# Remodelling a minibinder against anaphase-promoting complex subunit 5

The starting design was a three-helix minibinder of 78 residues, set against a largely helical surface of anaphase-promoting complex subunit 5 from the grasses (Poaceae). The target sequence may represent a single domain. All structures and outcomes described here were predicted computationally, and binding was never measured.

Target sequence: MHAILSIGQQQALFWTIAAAEDMGTAQINGENPRDFLAGLSMNIGLDKFRAATLVCASVAARTRACFLQCWALEIQGKRAEALDELVKICRIHRVFPPEENSAEMEMVAGGLKKNLEVAERVHLLSLYRSACTTGVKTAAEALGLSSLDQ

Starting design: MDDDEDLLFDILIIALLLILVYNYQKKHGKYISDDDIIKAVESFHDNPDKSYGSVEDFIEFAKDFIEDYFDSIIDDDD

The two are predicted to dock like this:
């Protein structure tokens, strides 16, 4: 891999993450995640709109994966771990908030409908409300339930 | 709490995917459409083989995944 980030830069990134955990805030090389990713995109010459597309795609994929993992844990009776998956959604949406009626959350809904029935998605929304106090409307959109959440 | 560590790992994965997509386009002289980027990212997160022994193993897995994924769609007359 002839990436812009050297091995030394990768190790520095991991140390920066560890230090940020000690301070209770997420930082990468002393930058918030949005500024870090913007700087990386500039350094490799990636168009900012292309970088934004990849970020939105990653948020959508992560949201879908966390909901699916939450359901898998829920049917195993691992409620506490299931709720932890939903908190991950809340956190990434706080950093990269989807717009209302966003295309990326609509894509999540399309993907979840392939694997989960409406009753299962309604159950996930109820779990989300118990785990998170914010982003309920976005979660409902991601679950394909925006007509129910209004 | 593991929530901050998970978020930072998610950001790191995004950074890695940015590098890998750029490197693929440069290596093959191809433009990857926004739709194909979205699909590759979705497929990456859906991969069931997420057990890694080291950071180097994870990076190599991600590199191979991205190359294999885009090779398969470019062969579809893209």
């Amino acid at each position: 891999m002839h990436a812009i980030l050297s091995i030394g830069q990768q190790q520095a990134l991991f140390w920066t993450i560890a230090a940020a955990e000690d301070m209770g805030t997420a930082q990468i090389n002393g930058e918030n995640p949005r500024d870090f990713l913007a700087g990386l995109s500039m350094n490799i010459g990636l168009d900012k709109f292309r970088a934004a597309t990849l970020v939105c795609a990653s948020v959508a994929a992560r949201t879908r994966a966390c909901f699916l993992q939450c359901w898998a844990l829920e049917i195993q009776g691992k409620r506490a771990e299931a709720l932890d998956e939903l908190v991950k959604i809340c956190r990434i949406h706080r950093v990269f908030p989807p717009e209302e009626n966003s295309a990326e959350m609509e894509m999540v809904a399309g993907g979840l409908k392939k694997n989960l029935e409406v009753a299962e998605r309604v159950h996930l929304l109820s779990l989300y409300r118990s785990a998170c106090t914010t982003g309920v409307k976005t979660a409902a959109e991601a679950l394909g339930l925006s007509s129910l959440d209004q | 709490m593991d929530d901050d560590e998970d978020l930072l790992f998610d950001i790191l994965i995004i950074a890695l995917l940015l590098i890998l997509v750029y490197n693929y386009q440069k290596k093959h002289g191809k433009y990857i459409s926004d739709d194909d980027i979205i699909k590759a990212v979705e497929s990456f997160h859906d991969n069931p083989d997420k057990s890694y022994g080291s950071v180097e193993d994870f990076i190599e897995f991600a590199k191979d995944f991205i190359e294999d994924y885009f090779d398969s769609i470019i062969d579809d007359d893209d």

Helix 1 of the binder laid I11, I14, L18 and I19 along a mostly nonpolar surface that included target L37, L40, L54 and F96. Its acidic N-terminal end formed salt bridges with target R62, K88 and R91. The following loop met target R50, and helix 2 ran along the target helix from T53 to R64. Helix 3 touched target F14 through V55.

Each step was compared with the parent, the best design up to that point. All substitutions were in the binder, and residues belong to the binder unless identified as the target's.

## Step 1: L8A

L8, in helix 1, rested against target I17. Shortening it to alanine left predicted binding essentially unchanged, and the parent was retained. A8 made no consistent contact, and the binder settled in a different position. The leucine contact therefore appeared dispensable.

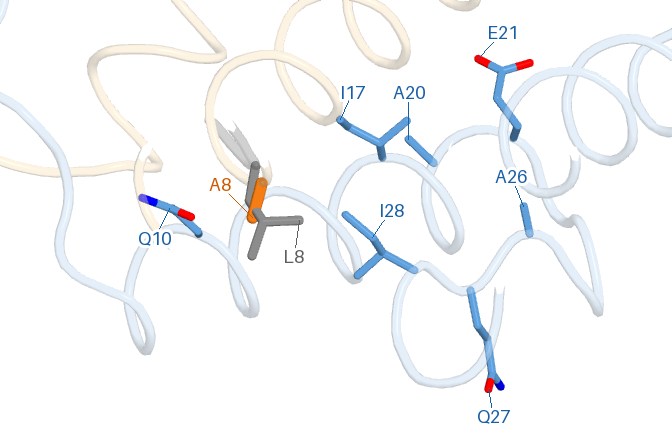
L8A near target I17, A20, E21 and I28, with the old side chain in gray, the new one in orange and target residues in blue. Each close-up shows one of several predicted models, with close polar atoms joined by dashes; the description keeps to bonds found in a majority of the models.

## Step 2: I14D

Aspartate replaced I14, which lay against target L37 and S58 in the middle of helix 1. Predicted affinity fell, and the substitution was discarded. The variant could not be placed reliably on the target. A likely reason is the cost of stripping water from a carboxylate to bury it in largely nonpolar surroundings.

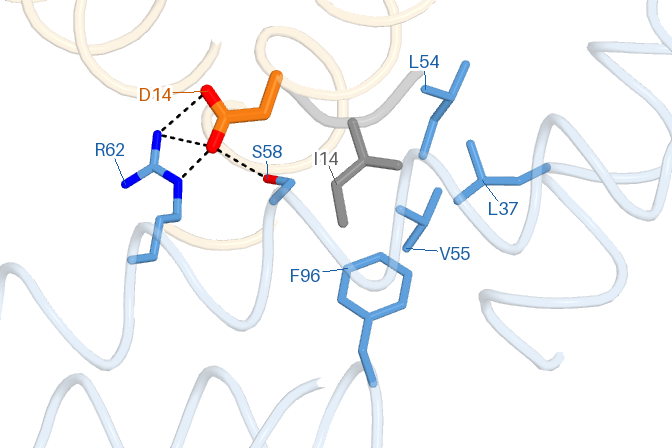
I14D among target L37, L54, S58 and F96.

## Step 3: L12F+I59L

L12 in helix 1 contacted target L13 and F14, while I59 in helix 3 only grazed target M1 and Q10. With both replaced, predicted binding was about the same, and neither substitution was kept. The binder moved: F12 retained target L13 alone, L59 had no regular partner, and I11 lost target I28. The larger aromatic side chain seemed to be accommodated without adding useful packing.

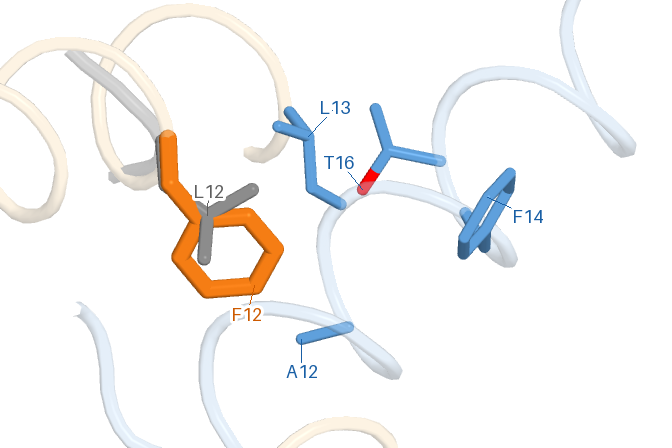
L12F beside target A12, L13, F14 and T16.

## Step 4: Y22H

Y22, toward the end of helix 1, leaned on target I44. Histidine was predicted to improve binding, and this variant became the parent. H22 preserved that contact, formed a hydrogen bond to the backbone of target I44 and reached target L46, which L18 now touched as well. The smaller ring probably brought a polar nitrogen within reach of the backbone while letting the neighbouring side chains fit more closely.

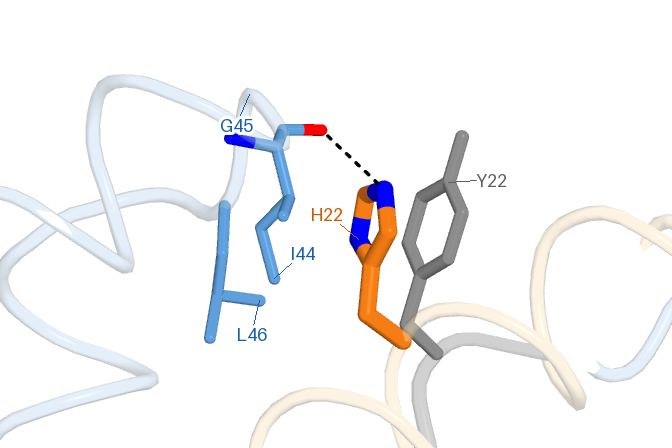
Y22H beside target I44, G45 and L46.

## Step 5: L20D+D78E

L20 in helix 1 made only glancing contact with target Q10, and the C-terminal D78 had no persistent partner. Predicted affinity rose with the pair, and both were carried forward. Neither new residue engaged the target consistently, although I14 gained a contact with target F96. Direct contacts at the substituted sites did not explain the gain, and it could not be assigned to either substitution.

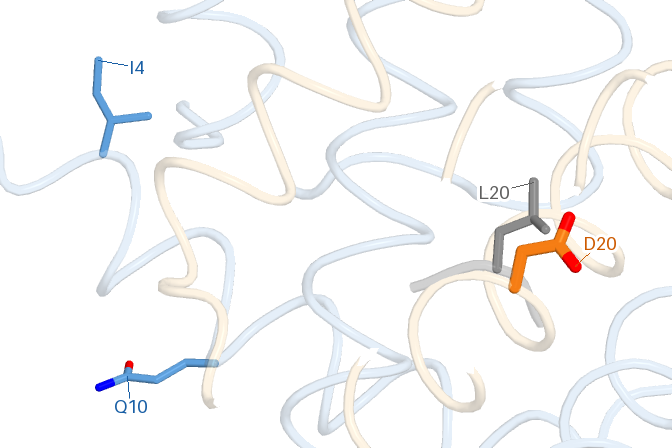
L20D near target I4 and Q10.

## Step 6: I14L

I14, now nestled against target L37, S58 and F96, was exchanged for its isomer leucine. Predicted binding was greatly reduced, so isoleucine stayed. No dependable model of the complex emerged. Since both aspartate and leucine fared poorly, this site probably selects for shape as well as hydrophobicity. Isoleucine branches at the β carbon and leucine at the γ carbon, so the same volume occupies a different space.

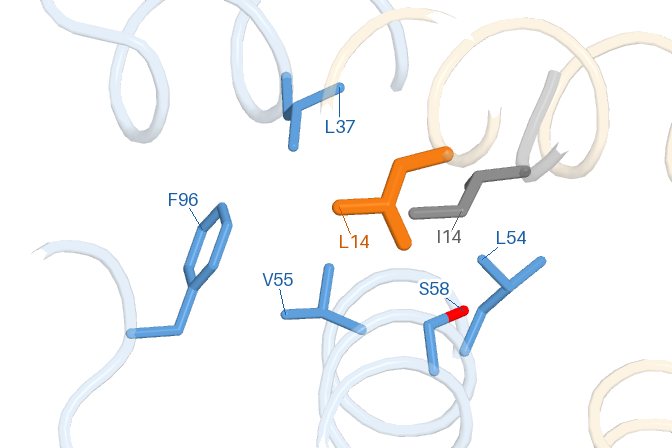
I14L among target L37, V55, S58 and F96.

## Step 7: A15W

A15 in helix 1 lay just within reach of target L37 and L40. With tryptophan in its place, predicted affinity fell sharply, and the variant was dropped. Its position on the target was uncertain. The alanine probably occupied a space too tight for an indole ring; a light contact does not necessarily mean there is room to grow.

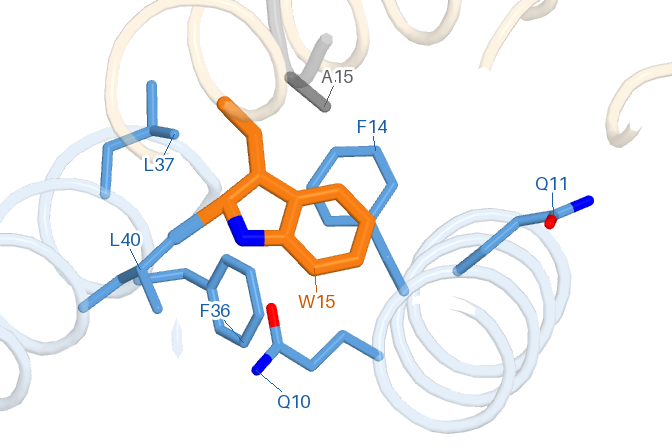
A15W near target F14, F36, L37 and L40.

## Step 8: Y31F

Y31, in the loop after helix 1, lay against target R50 and hydrogen-bonded to it. Removing its hydroxyl group left predicted binding unchanged, and the parent stood. F31 kept the packing without the hydrogen bond, while I11 lost target I28. The hydroxyl appeared to contribute little, perhaps because water can satisfy an exposed arginine equally well.

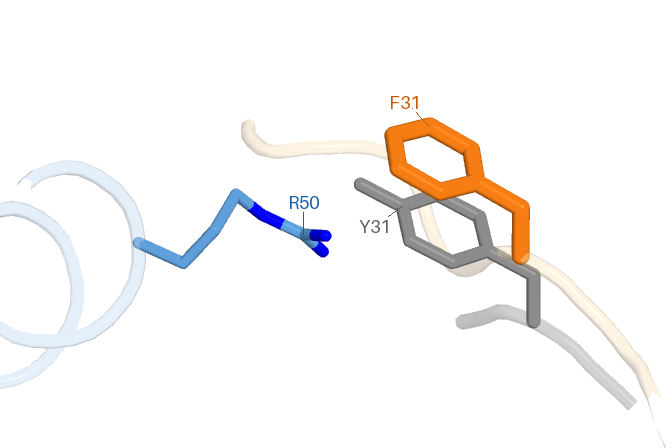
Y31F beside target R50.

## Step 9: H45Y

In helix 2, H45 sat against target S58, A61 and R62. Tyrosine improved predicted binding and entered the parent. Y45 touched the same residues, so no new partner accounted for the gain. Its larger ring may have covered the small target side chains and the aliphatic stem of the arginine more fully.

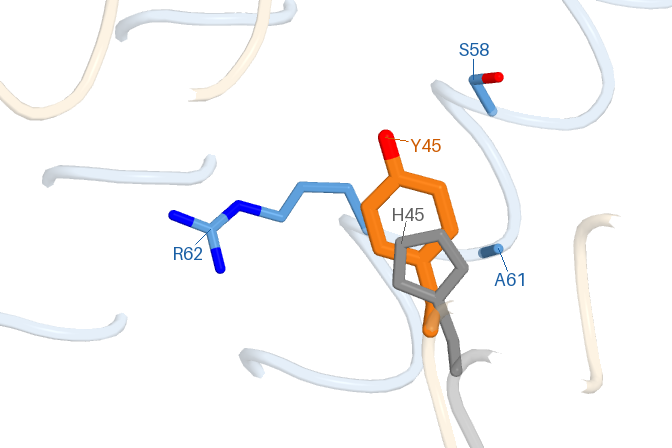
H45Y against target S58, A61 and R62.

## Step 10: L8E+I37V

In this parent, L8 touched target A20, E21 and I28, and I37 in helix 2 touched target L54. The pair was predicted to impair binding and was rejected. E8 held no lasting contact, V37 met target L54 and A57, and Y31 gained a hydrogen bond to target R50 that this parent's model lacked. Repulsion between E8 and target E21 was plausible, as was poorer filling by the smaller valine, but the two effects could not be separated.

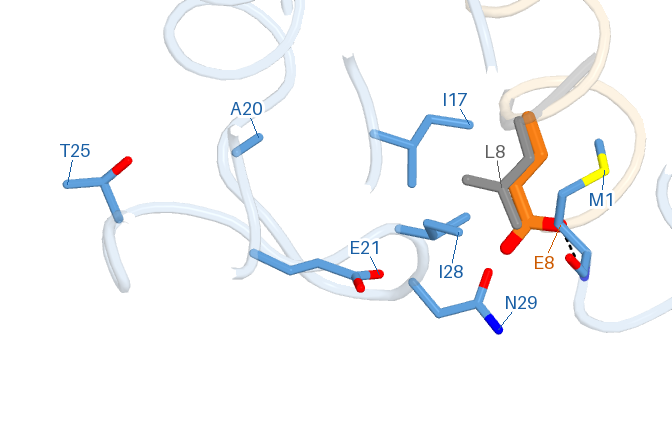
L8E near target I17, A20, E21 and I28.

## Step 11: E42S

Serine replaced E42 in helix 2, which by now only brushed target A61 and M107. Predicted affinity held level, and glutamate was retained. S42 hydrogen-bonded to target R64 through both its side chain and its backbone, and the bond from Y31 to target R50 appeared again. Such surface bonds may only have repaid the cost of displacing water.

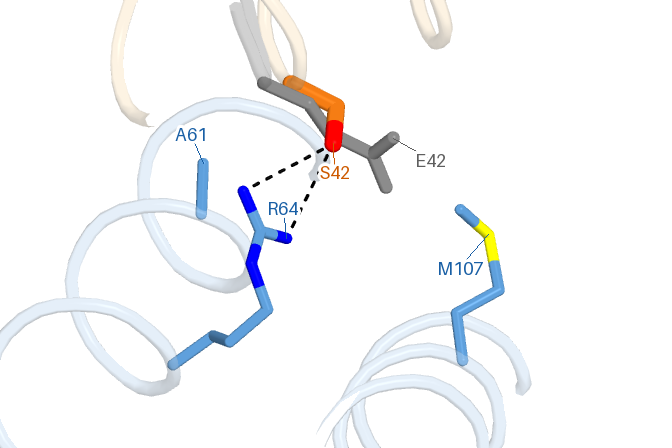
E42S near target A61, R64 and M107.

## Step 12: I59V

I59 in helix 3 now rested on target Q11. Trimming it to valine made no appreciable difference to predicted binding, so the parent was kept. V59 touched target Q10 and Q11. Together with the earlier leucine variant, this suggested a peripheral site with little preference for side-chain shape.

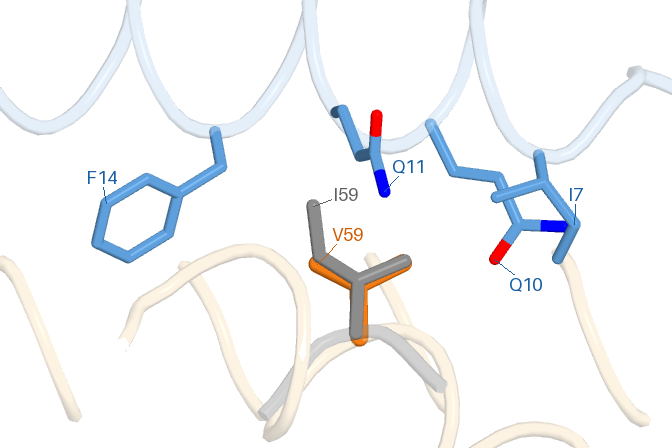
I59V near target I7, Q10, Q11 and F14.

## Step 13: D10K+H22V

D10 in helix 1 contacted target R62 and I92 and formed a salt bridge with the arginine. H22 lay against target I44 and bonded to its backbone. Replacing both greatly reduced predicted binding, and the variant was discarded. No reliable bound arrangement was obtained. Lysine would put a positive charge beside target R62, and valine cannot make a side-chain hydrogen bond, so either or both could have caused the loss.

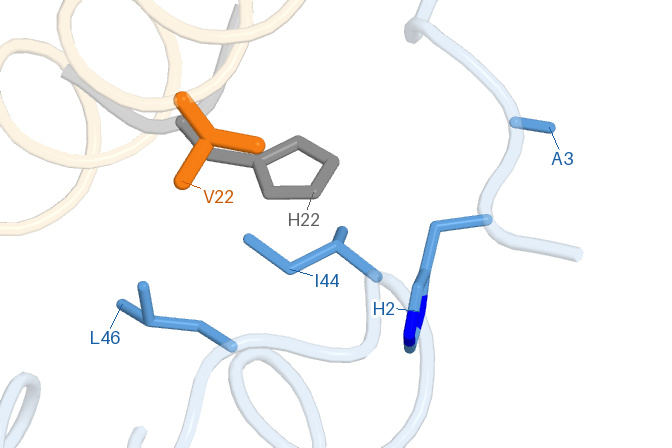
H22V near target I44 and L46, with the variant superimposed on the parent's pose.

## Step 14: N23F+D34E

N23 in helix 1 touched target I4 and hydrogen-bonded to the backbone of target L5. D34 in helix 2 formed a salt bridge with target R50 and touched target T53. Predicted binding was unchanged by the pair, which was not adopted.

In the repositioned binder, F23 met target G8, Q9 and I44, while E34 kept target T53 but lost the salt bridge. I11, L12 and I14 gained target F36, A20 and V55, respectively, whereas I11, I38 and V41 lost target I28, T53 and A57. The gains and losses may have cancelled.

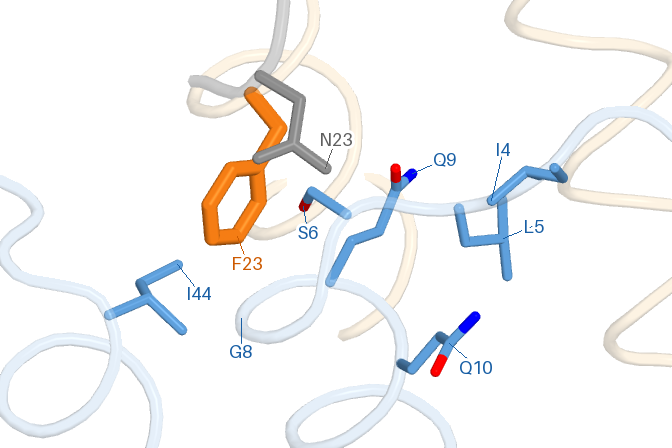
N23F near target I4, L5, G8, Q9 and I44.

## Step 15: L8A+I37M

L8 still contacted target A20, E21 and I28, and I37 still rested on target L54. Predicted affinity rose, and the double variant became the parent. The binder adjusted its position, with M37 extending across target R50, T53 and L54 and A8 skimming target W15, T16 and A19. I11 exchanged target I28 for target W15 and F36, L12 gained target A12, and D10 lost its packing against target R62.

The flexible methionine may have covered more surface while the small alanine let helix 1 reseat. L8A alone had been neutral, but in an earlier parent, so the gain could be credited only to the pair.

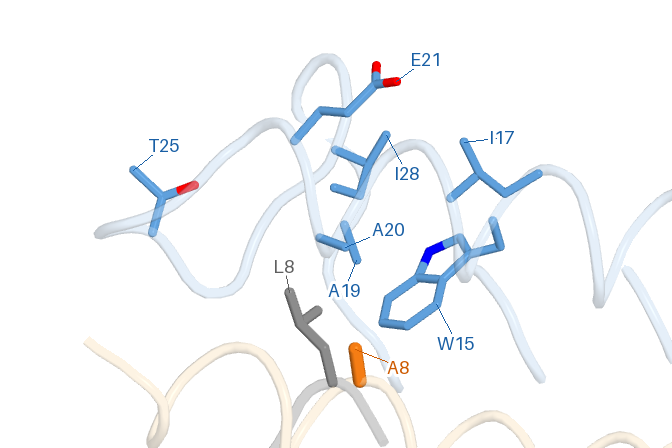
L8A near target W15, A19, A20, E21 and I28.

## Step 16: D35E+V55D

D35 in helix 2 had no regular target partner, whereas V55 in helix 3 lay against target L13. Together the substitutions reduced predicted binding, and neither was kept. Neither new side chain maintained a contact. The binder moved, separating I11 from target W15 and L37, and L12 from target A12. Placing a charge at a nonpolar contact was a plausible cause, although V55D was not tested alone.

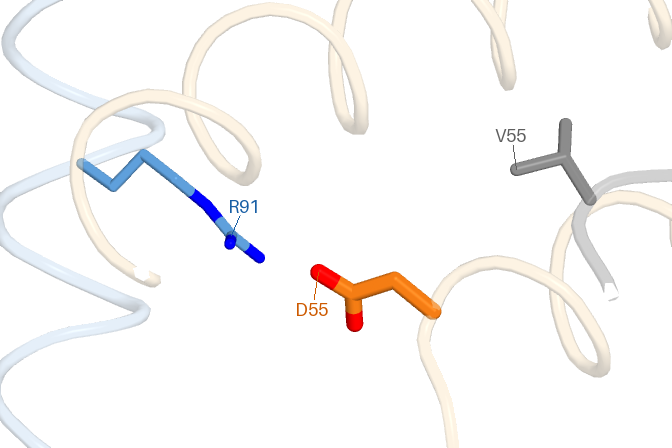
V55D with target R91, showing the parent binder superimposed on the new pose.

## Step 17: I59A

I59, now against target Q9 and L13, was cut back to alanine. Predicted affinity stayed about level, and the parent remained. A59 no longer engaged the target consistently. In keeping with the leucine and valine variants, the contacts at this position appeared to add little.

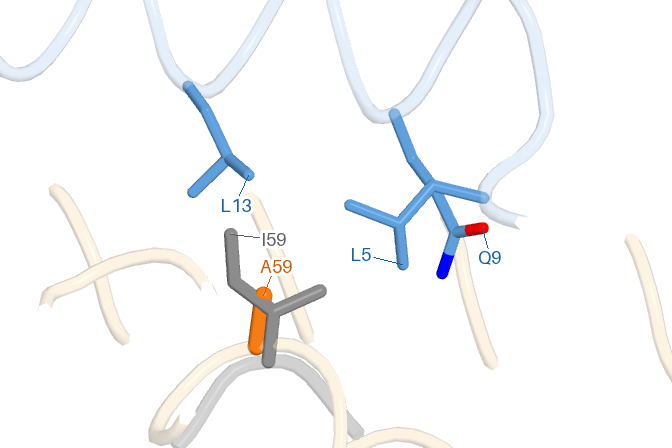
I59A near target L5, Q9 and L13.

## Step 18: Y31W

Tryptophan replaced Y31, which lay along target R50 and hydrogen-bonded to it. Predicted binding was again unchanged, and tyrosine was kept. Like phenylalanine, W31 preserved the packing without the hydrogen bond, suggesting that any of these aromatic rings could serve beside the arginine.

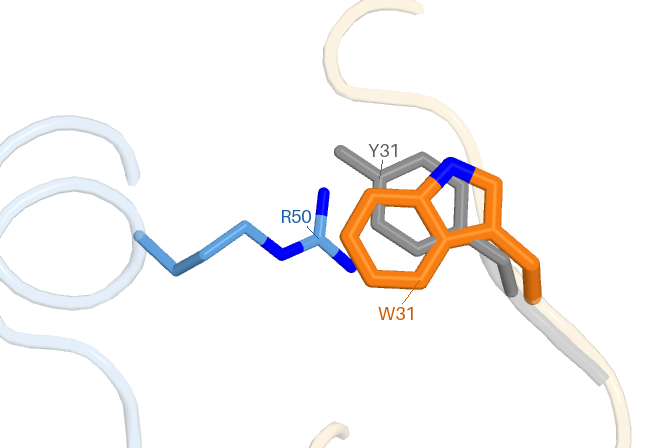
Y31W beside target R50.

## The resulting design: L8A+L20D+Y22H+I37M+H45Y+D78E

The best design was the one obtained in step 15, and its predicted binding was greatly improved over the start.

Final sequence: MDDDEDLAFDILIIALLLIDVHNYQKKHGKYISDDDMIKAVESFYDNPDKSYGSVEDFIEFAKDFIEDYFDSIIDDDE

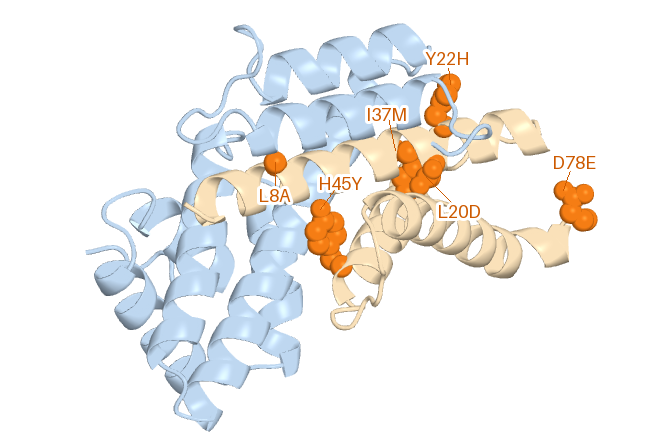
The whole final complex, with the target in pale blue, the binder in pale orange and the side chains that differ from the start as orange spheres.

The final interface was modelled with confidence, and the predictions favored a closely fitted nonpolar face on helix 1. I11 met target W15, P33, F36, L37 and F96; I14 met target L37, S58 and F96; and L18 met target L37, L46, A51 and L54. Of these, only position 14 was varied, and isoleucine was preferred there, with a small alanine beside it at 15.

Around this core, the predictions favored histidine at 22, bonded to the backbone of target I44, and tyrosine at 45, over target S58, A61 and R62. Methionine at 37 was favored together with alanine at 8, as was the unexplained pairing of D20 and E78. The acidic D3, D10, D34 and D46 complemented target R91, R62, R50 and R64, respectively, although no salt bridge among them was tested in isolation. Position 31 accepted each aromatic ring tried, and position 59 tolerated smaller side chains.

The predictions argued against charge or altered branching at 14 and against bulk at 15. With less certainty, because the substitutions came in pairs, they also disfavored acidic residues at 8 and 55, valine at 37, a positive charge at 10 and loss of the hydrogen-bonding ring at 22.